Interviewer: The target is a haemin-degrading HemS/ChuX domain-containing protein from Actinomycetes: MTDHHGCGFEACCGRGRDGGRRNGTARLIDPRMPELARSLTLFRYVHAVTGGPVARLDQAGSYAVPTLRGEAFTVHPGSITLRLDADGVDTAVVARDTEDAVVVRLLSPSGRTVHEGRLLSEGDRLLAGLTGTVEAGVGAAGVRERPEAPSWENGDQLAQLDAILADGGAARRAALTRHGAAHRAVDVAVLPSLLDHVCSVGLPIGVAVFAPSTMQACAGPVHVTDRTVGGRVYAAIANASLELDLPAVHSCHLTRSPAAHGPTSSLELDDENGDCVALITQFGIVGEQVHGAWEHLTASLPDA

The starting design is a 75-residue minibinder: MSSVTVELLDTSIDEDGNLTKTYEVIEPGDEELNLTQSVSFQYNPDGSIIITLSAIKEIDGEDETFEFRFLIDPD

Backbone model:
Amino acid sequence: MTDHHGCGFEACCGRGRDGGRRNGTARLIDPRMPELARSLTLFRYVHAVTGGPVARLDQAGSYAVPTLRGEAFTVHPGSITLRLDADGVDTAVVARDTEDAVVVRLLSPSGRTVHEGRLLSEGDRLLAGLTGTVEAGVGAAGVRERPEAPSWENGDQLAQLDAILADGGAARRAALTRHGAAHRAVDVAVLPSLLDHVCSVGLPIGVAVFAPSTMQACAGPVHVTDRTVGGRVYAAIANASLELDLPAVHSCHLTRSPAAHGPTSSLELDDENGDCVALITQFGIVGEQVHGAWEHLTASLPDA
Amino acid sequence: MSSVTVELLDTSIDEDGNLTKTYEVIEPGDEELNLTQSVSFQYNPDGSIIITLSAIKEIDGEDETFEFRFLIDPD
Repeated sequence: MTDHHGCGFEACCGRGRDGGRRNGTARLIDPRMPELARSLTLFRYVHAVTGGPVARLDQAGSYAVPTLRGEAFTVHPGSITLRLDADGVDTAVVARDTEDAVVVRLLSPSGRTVHEGRLLSEGDRLLAGLTGTVEAGVGAAGVRERPEAPSWENGDQLAQLDAILADGGAARRAALTRHGAAHRAVDVAVLPSLLDHVCSVGLPIGVAVFAPSTMQACAGPVHVTDRTVGGRVYAAIANASLELDLPAVHSCHLTRSPAAHGPTSSLELDDENGDCVALITQFGIVGEQVHGAWEHLTASLPDA
Repeated sequence: MSSVTVELLDTSIDEDGNLTKTYEVIEPGDEELNLTQSVSFQYNPDGSIIITLSAIKEIDGEDETFEFRFLIDPD
């Protein structure tokens, strides 16, 4: 028998002042990075969201073991695939968001949220007793932190992902332009038709969405596409939902990099600041026919 | 509606006046997930609270032990 359904801990639930709730945010003191990333696998059912106003990837499920910049990368079917820059994650907090949902936030050294997971299982939400009222979306630094930009020479798909994770891809894009590498502007308006096409023919794709120091990714077939009058584009991909604000996508570039199956094309979607916010590509080994179909499709896309 | 069960396992006070209460948390389906979970609250004299979430979860056929320690500052 429970004395307090979902709230059996008076002091930790804030029960003394605001209708039984304690004001405050529980700040994690152990574990720290890198173990903190691995510890996300404890949560049973999470709604993980990465991105911002231009591109957003939503997944519900459990975390695969997150990878860190510099480590090998794999997209895990059926799980939440997260990749972090360990230097960009300091600690975590448990809080309530503006909808009074219990969330775990990973924080940068400057206190900025770099990843958020909404806890959906009731046992995981037991942490709700650790927090009080949370003021939404205020106080984090507004601009992306930019580490010292490394020069880009050449690299495979993993190097591409980690370059974007490090500085939004700015150094890499500048180097690609300087060298005249396989890099062309693609008409942004094609993206809804591209997603419709891969959905209709059953061509599996890979998607990554980036936020500061954070990448969330999925791979698999596109099950549903949709778009609104205002230019928002939706795609249900494997266990995830991709959302694009098409008018806010400043530019789209097609690049090609060595990858697990061979040279693989990627569509890089940039915001107005030139930061790559999303990548549409293929991850892992997909088979000769599937890879060939993707390469043929991307080669046919209209120039900007 | 959820049927999460919270059972008090222990209450103790140490030499420094820290009151610790430990609870077992039982959620339907935890046995299928091979998950065991408990939470401890340490109420410190300065008004701060240290919360320890302890769990054992099977990952890839192996039991993994997790321990999270959180701090809630005094009001």

How does it sit?

Designer: Its fifth strand pairs backbone to backbone with target Arg27, Ile29 and Asp30, laying binder Phe66, Phe68 and Phe70 across a largely hydrophobic surface that includes target Leu28 and Leu42. Binder Val6, Tyr23, Val39 and Phe41 gather around target Phe9, while binder Glu27 and Asp30 form salt bridges with target Arg44. These structures and every shift in binding are computed, with no measurement to confirm them.

Interviewer: What happens with Y23F and L71I in the binder?

Designer: The variant scores below the start. Without its hydroxyl, residue 23 no longer rests against target Phe9. Ile71 keeps the backbone hydrogen bond to target Arg27 and packs against both Arg27 and Ile29, so I suspect position 23, though neither swap is isolated.

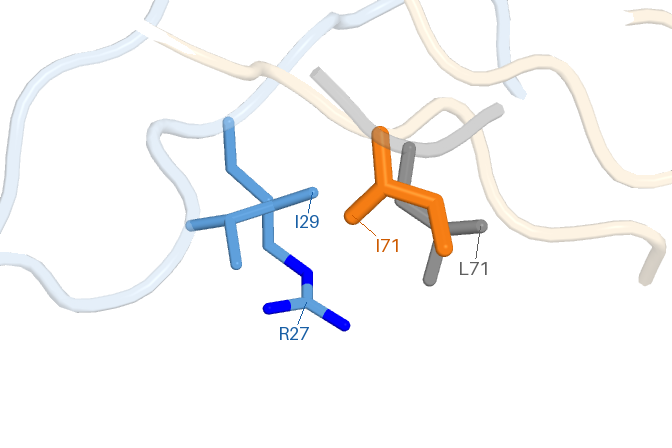
L71I beside target Arg27 and Ile29, with the old side chain gray, the new one orange and target residues blue. Here and below, any dashes link polar atoms that lie close in one sampled model; some don't hold up in repeat predictions, and the text doesn't count them.

Interviewer: And V6D with Y43L?

Designer: That pair is predicted to be damaging. Val6 lies against target Phe9, whereas Asp6 hydrogen-bonds to the backbone of target Gly123 and approaches Glu122, which probably repels it. Leu43 finds target Cys7, but the binder shifts and its Asp30 loses the bridge to target Arg44.

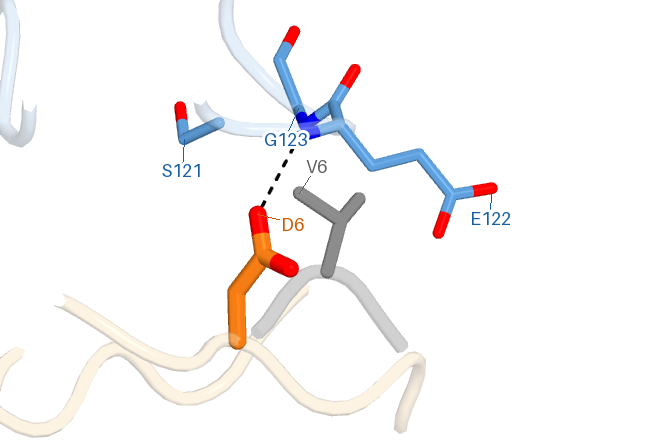
V6D near target Ser121, Glu122 and Gly123, with the old binder laid onto the new pose.

Interviewer: What about F41A and F70Y?

Designer: It scores below the start. Alanine cannot reach target Phe9 as the Phe41 ring does. Tyr70 keeps its predecessor's neighbours and adds target Ala128, but the binder moves, breaking the links from its Asp30 and Gln37 to target Arg44.

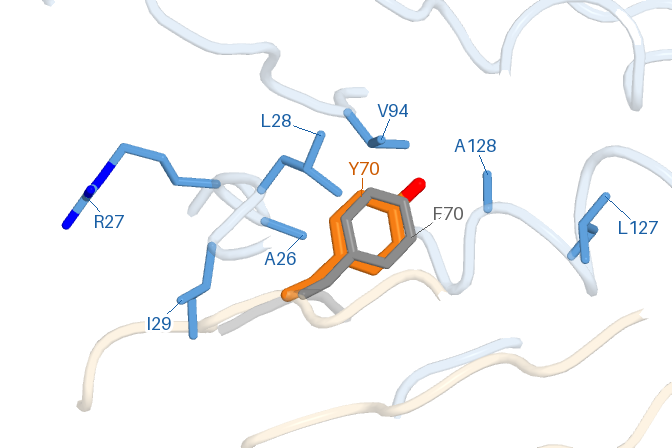
F70Y among target Ala26, Arg27, Leu28, Val94 and Ala128.

Interviewer: How do L35R and F66Y fare?

Designer: They are predicted to be severely damaging. Leu35 normally leans on target Arg44, and Phe66 on target Ser39 and Leu42. The variant has no reliable placement, so I can only infer that Arg35 repels that arginine, or that the new hydroxyl is hard to bury.

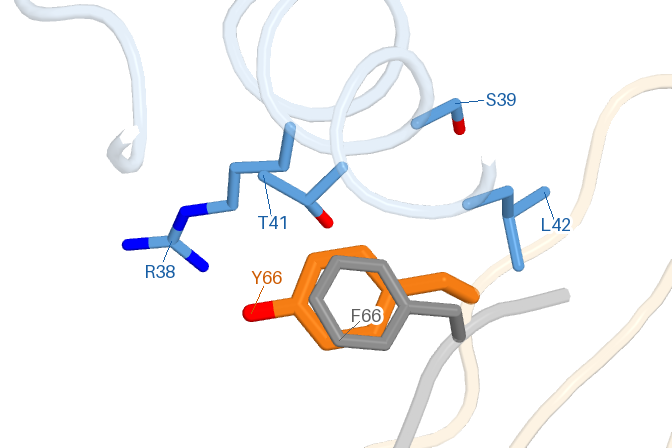
F66Y with target Arg38, Ser39, Thr41 and Leu42.

Interviewer: And Y23W with F68V?

Designer: This variant scores below the start. The bulkier Trp23 leaves target Phe9 for Leu126, while the smaller Val68 keeps target Leu28 and Leu42 but trades Ser39 for Pro31. The pose changes, again separating binder Asp30 and Gln37 from their bonds to target Arg44.

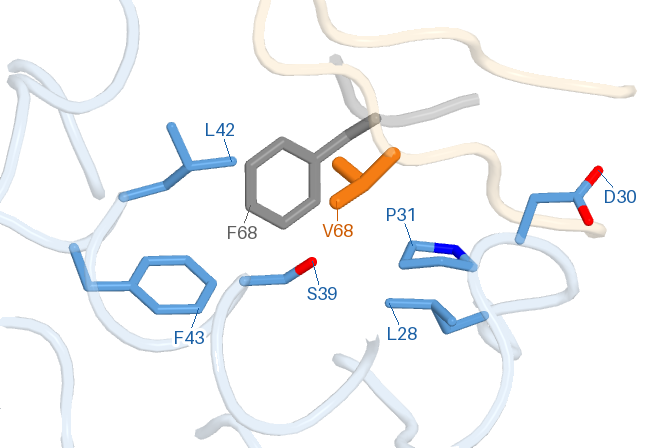
F68V among target Leu28, Pro31, Ser39 and Leu42.

Interviewer: What do E64I and R69E do?

Designer: Together they score far below the start. They remove the salt bridges from binder Glu64 to target Arg38 and from binder Arg69 to target Asp30, and Glu69 would set acid against acid. Lost charge pairing is a plausible cause, but no dependable pose emerges to check it.

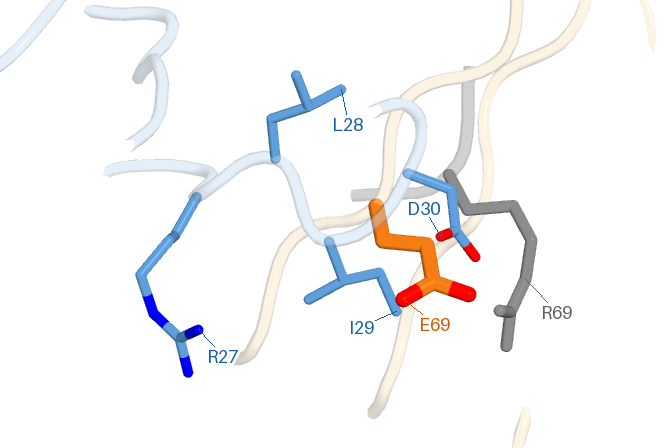
R69E near target Ile29 and Asp30, with the variant laid onto the earlier design's pose.

Interviewer: How about L35F and I72V?

Designer: The pair is predicted to be damaging. Phe35 gives up leucine's contact with target Arg44. Val72, a carbon shorter than isoleucine, holds target Ala26 but lets go of Arg22 and Leu130. The binder also shifts, pulling its Val4 off target Glu122.

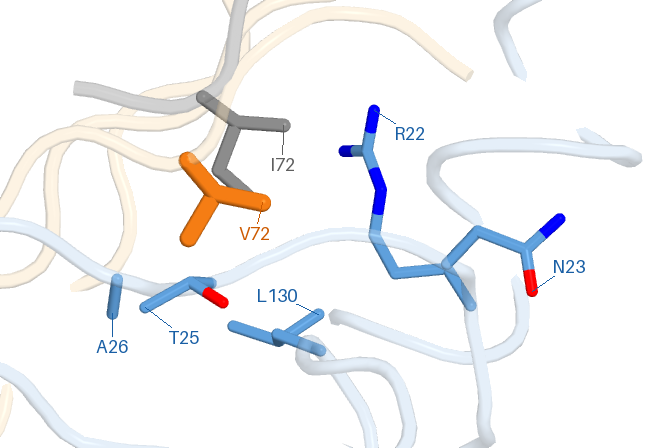
I72V beside target Arg22, Ala26 and Leu130.

Interviewer: And K21E with F68L?

Designer: This scores above the start and becomes the running best, so both swaps carry forward. Leu68 retains the ring's contacts with target Leu28, Ser39 and Leu42 and adds Pro31, suggesting that a flexible aliphatic chain fits well. Glu21 only grazes target Ala11, where lysine has no lasting partner. Binder Ile59 also gains target Val65. Neither swap can take the credit alone.

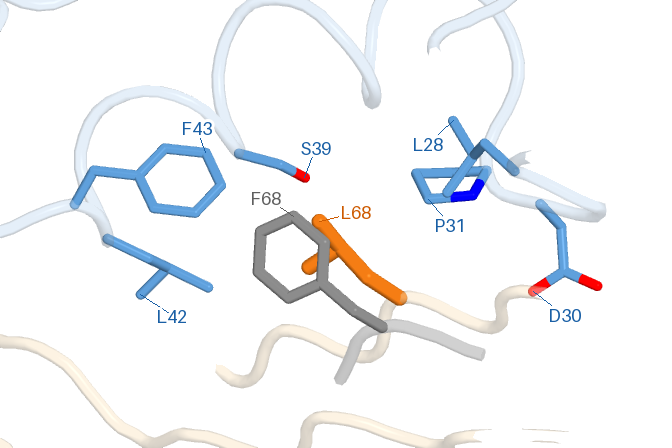
F68L among target Leu28, Pro31, Ser39 and Leu42.

Interviewer: From there, what about F41Y and D73R?

Designer: They score far below the running best. In that design, Phe41 nestles among target Phe9, Cys12 and Leu130, and Asp73 pairs with target Arg27. A hydroxyl in a nonpolar cluster and a reversed charge could each hurt, but the variant's position is too uncertain to tell.

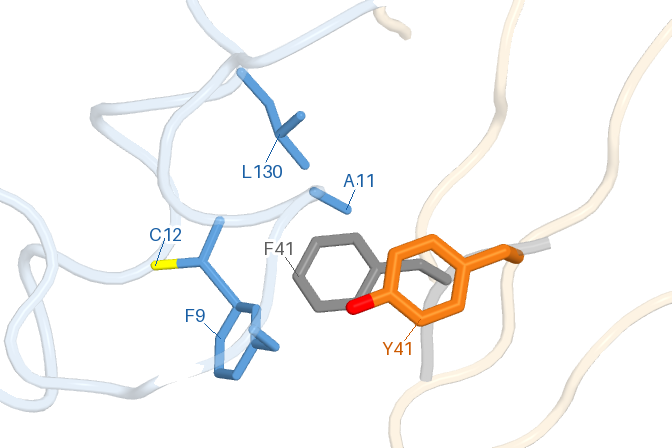
F41Y near target Phe9, Cys12 and Leu130, with the variant laid onto the earlier design's pose.

Interviewer: What comes of L35P and F70L?

Designer: That combination is predicted to be damaging. Where Leu35 only brushes target Arg44, proline packs against it and Phe43 and adds a backbone hydrogen bond. Leu70, however, leaves target Ala26 and Val94 for Thr131 and Val134. The binder slides, and its Lys57 loses a hydrogen bond to target Thr41.

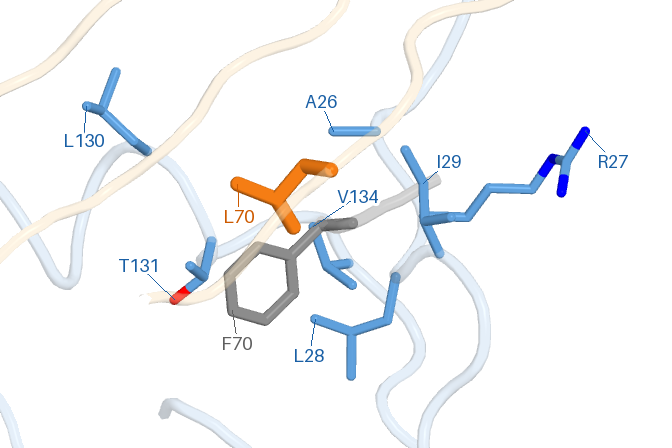
F70L with target Ala26, Arg27, Leu28, Thr131 and Val134.

Interviewer: And V4A with L68Y?

Designer: The variant scores far below the running best. Ala4 still touches target Glu122. Tyr68 loses target Pro31 and hydrogen-bonds to the backbone of Ser39, while binder Ile59 parts from target Val65. These modest changes do not explain so large a drop.

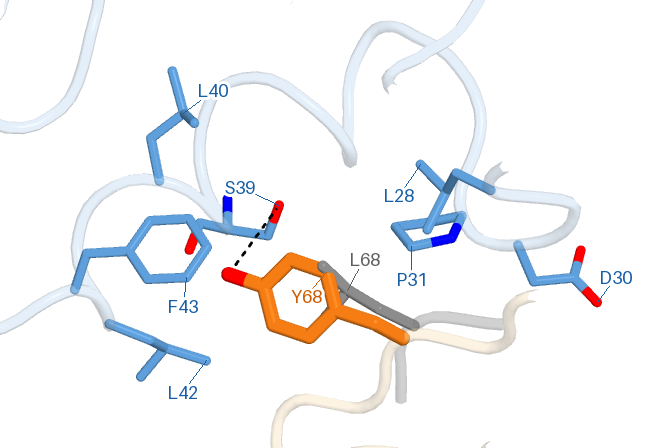
L68Y among target Leu28, Pro31, Ser39 and Leu42.

Interviewer: How do V6L and E21I compare?

Designer: They are predicted to be strongly damaging. Leu6 leaves target Phe9 and merely skims Leu126, and Ile21 loses the faint touch on target Ala11. Binder Phe41 also comes off Phe9, so the longer leucine may disturb that cluster. Farther away, binder Phe66 and Arg69 stop packing against target Ser39 and Ile29, respectively.

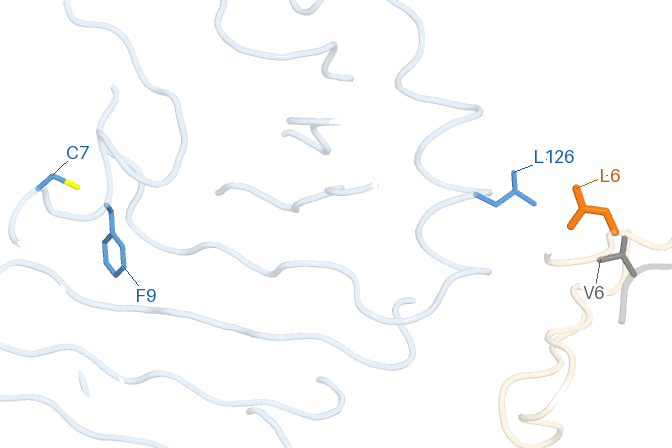
V6L near target Cys7, Phe9 and Leu126.

Interviewer: What about D30E and L68W?

Designer: It scores below the running best. Trp68 reaches beyond leucine to target residues including Leu36, Phe43 and Val104, and hydrogen-bonds to Ser39. Meanwhile, binder Glu30 keeps aspartate's charge but loses its salt bridge to target Arg44. Broader contact evidently does not guarantee better predicted binding.

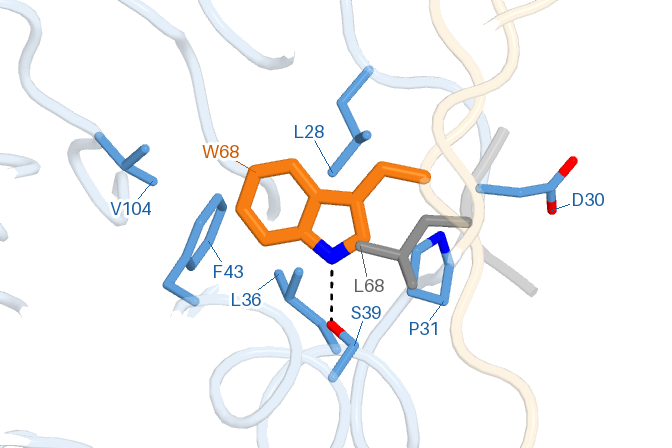
L68W among target Leu28, Leu36, Ser39, Phe43 and Val104.

Interviewer: And E27Y with L68V?

Designer: These swaps are predicted to be damaging. Tyr27 stays against target Arg44 and bonds to Ser121, but forfeits glutamate's salt bridge and its hydrogen bonds to the backbone of target Glu122 and Gly123. Val68 keeps leucine's partners, which points toward position 27, although valine may fill the space less well.

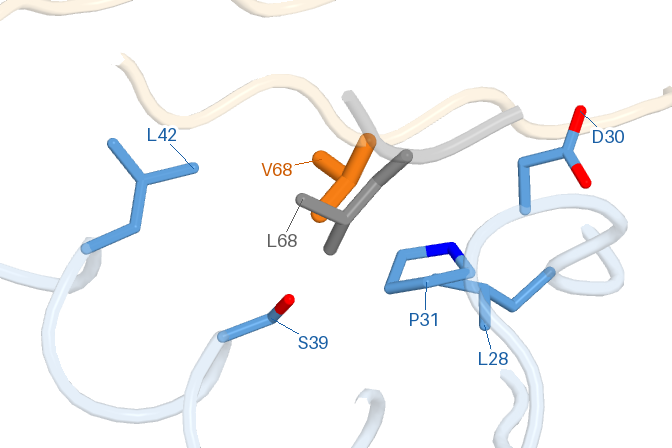
L68V beside target Leu28, Pro31, Ser39 and Leu42.

Interviewer: What happens with S3D and Q37R?

Designer: The pair is predicted to be advantageous, and both swaps are kept. Gln37 hydrogen-bonds to target Arg44, whereas Arg37 forms a salt bridge with target Asp124, bonds to Ser121 and lies along Arg44, Gly123 and Leu127. Those gains plausibly outweigh having two positive charges close together. Asp3 loses serine's glancing contact with target Glu122, so Arg37 looks the likelier contributor, though it is never tried alone.

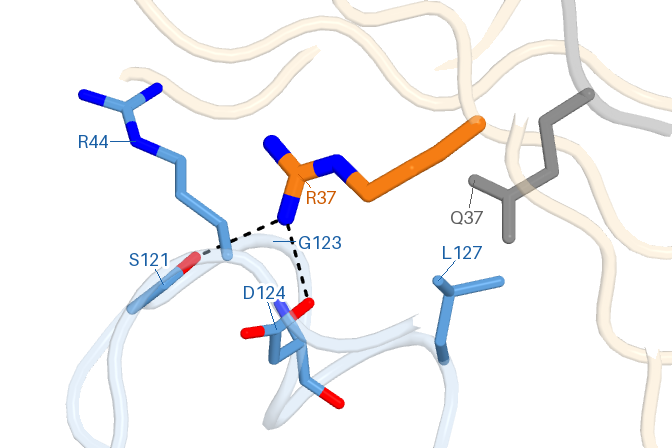
Q37R with target Arg44, Ser121, Gly123, Asp124 and Leu127.

Interviewer: Which design comes out best overall?

Designer: The one carrying S3D, K21E, Q37R and F68L, which scores far above the start and has a confidently predicted interface: MSDVTVELLDTSIDEDGNLTETYEVIEPGDEELNLTRSVSFQYNPDGSIIITLSAIKEIDGEDETFELRFLIDPD

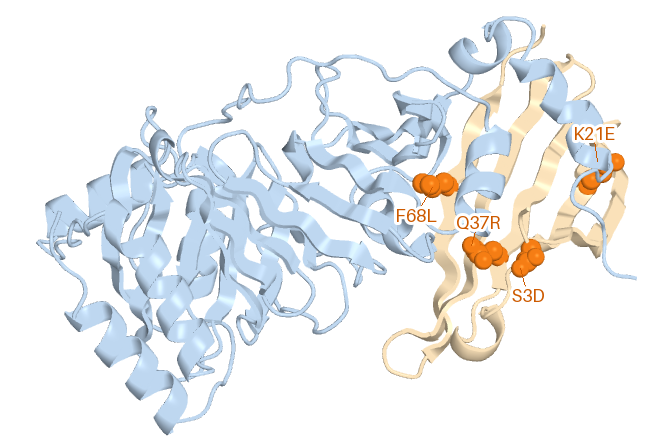
The final complex, with the target pale blue, the binder pale orange and side chains that differ from the start as orange spheres.

Interviewer: So what does this target want from a binder?

Designer: The predictions favor a strand whose residues 69 and 71 pair with the target backbone, flanked by hydrophobic Phe66, Leu68, Phe70 and Ile72. At 68, leucine appears preferable to valine or an aromatic ring, though every swap comes with a companion. Around target Phe9, they favor compact Val6 with aromatic Tyr23 and Phe41.

They also favor matched charges: binder Glu27 and Asp30 against target Arg44, binder Arg37 against target Asp124, binder Glu64 against target Arg38, and binder Arg69 against target Asp30. They argue against breaking those pairs, placing an acid at binder position 6, or adding hydroxyl-bearing rings at 41, 66, 68 and 70.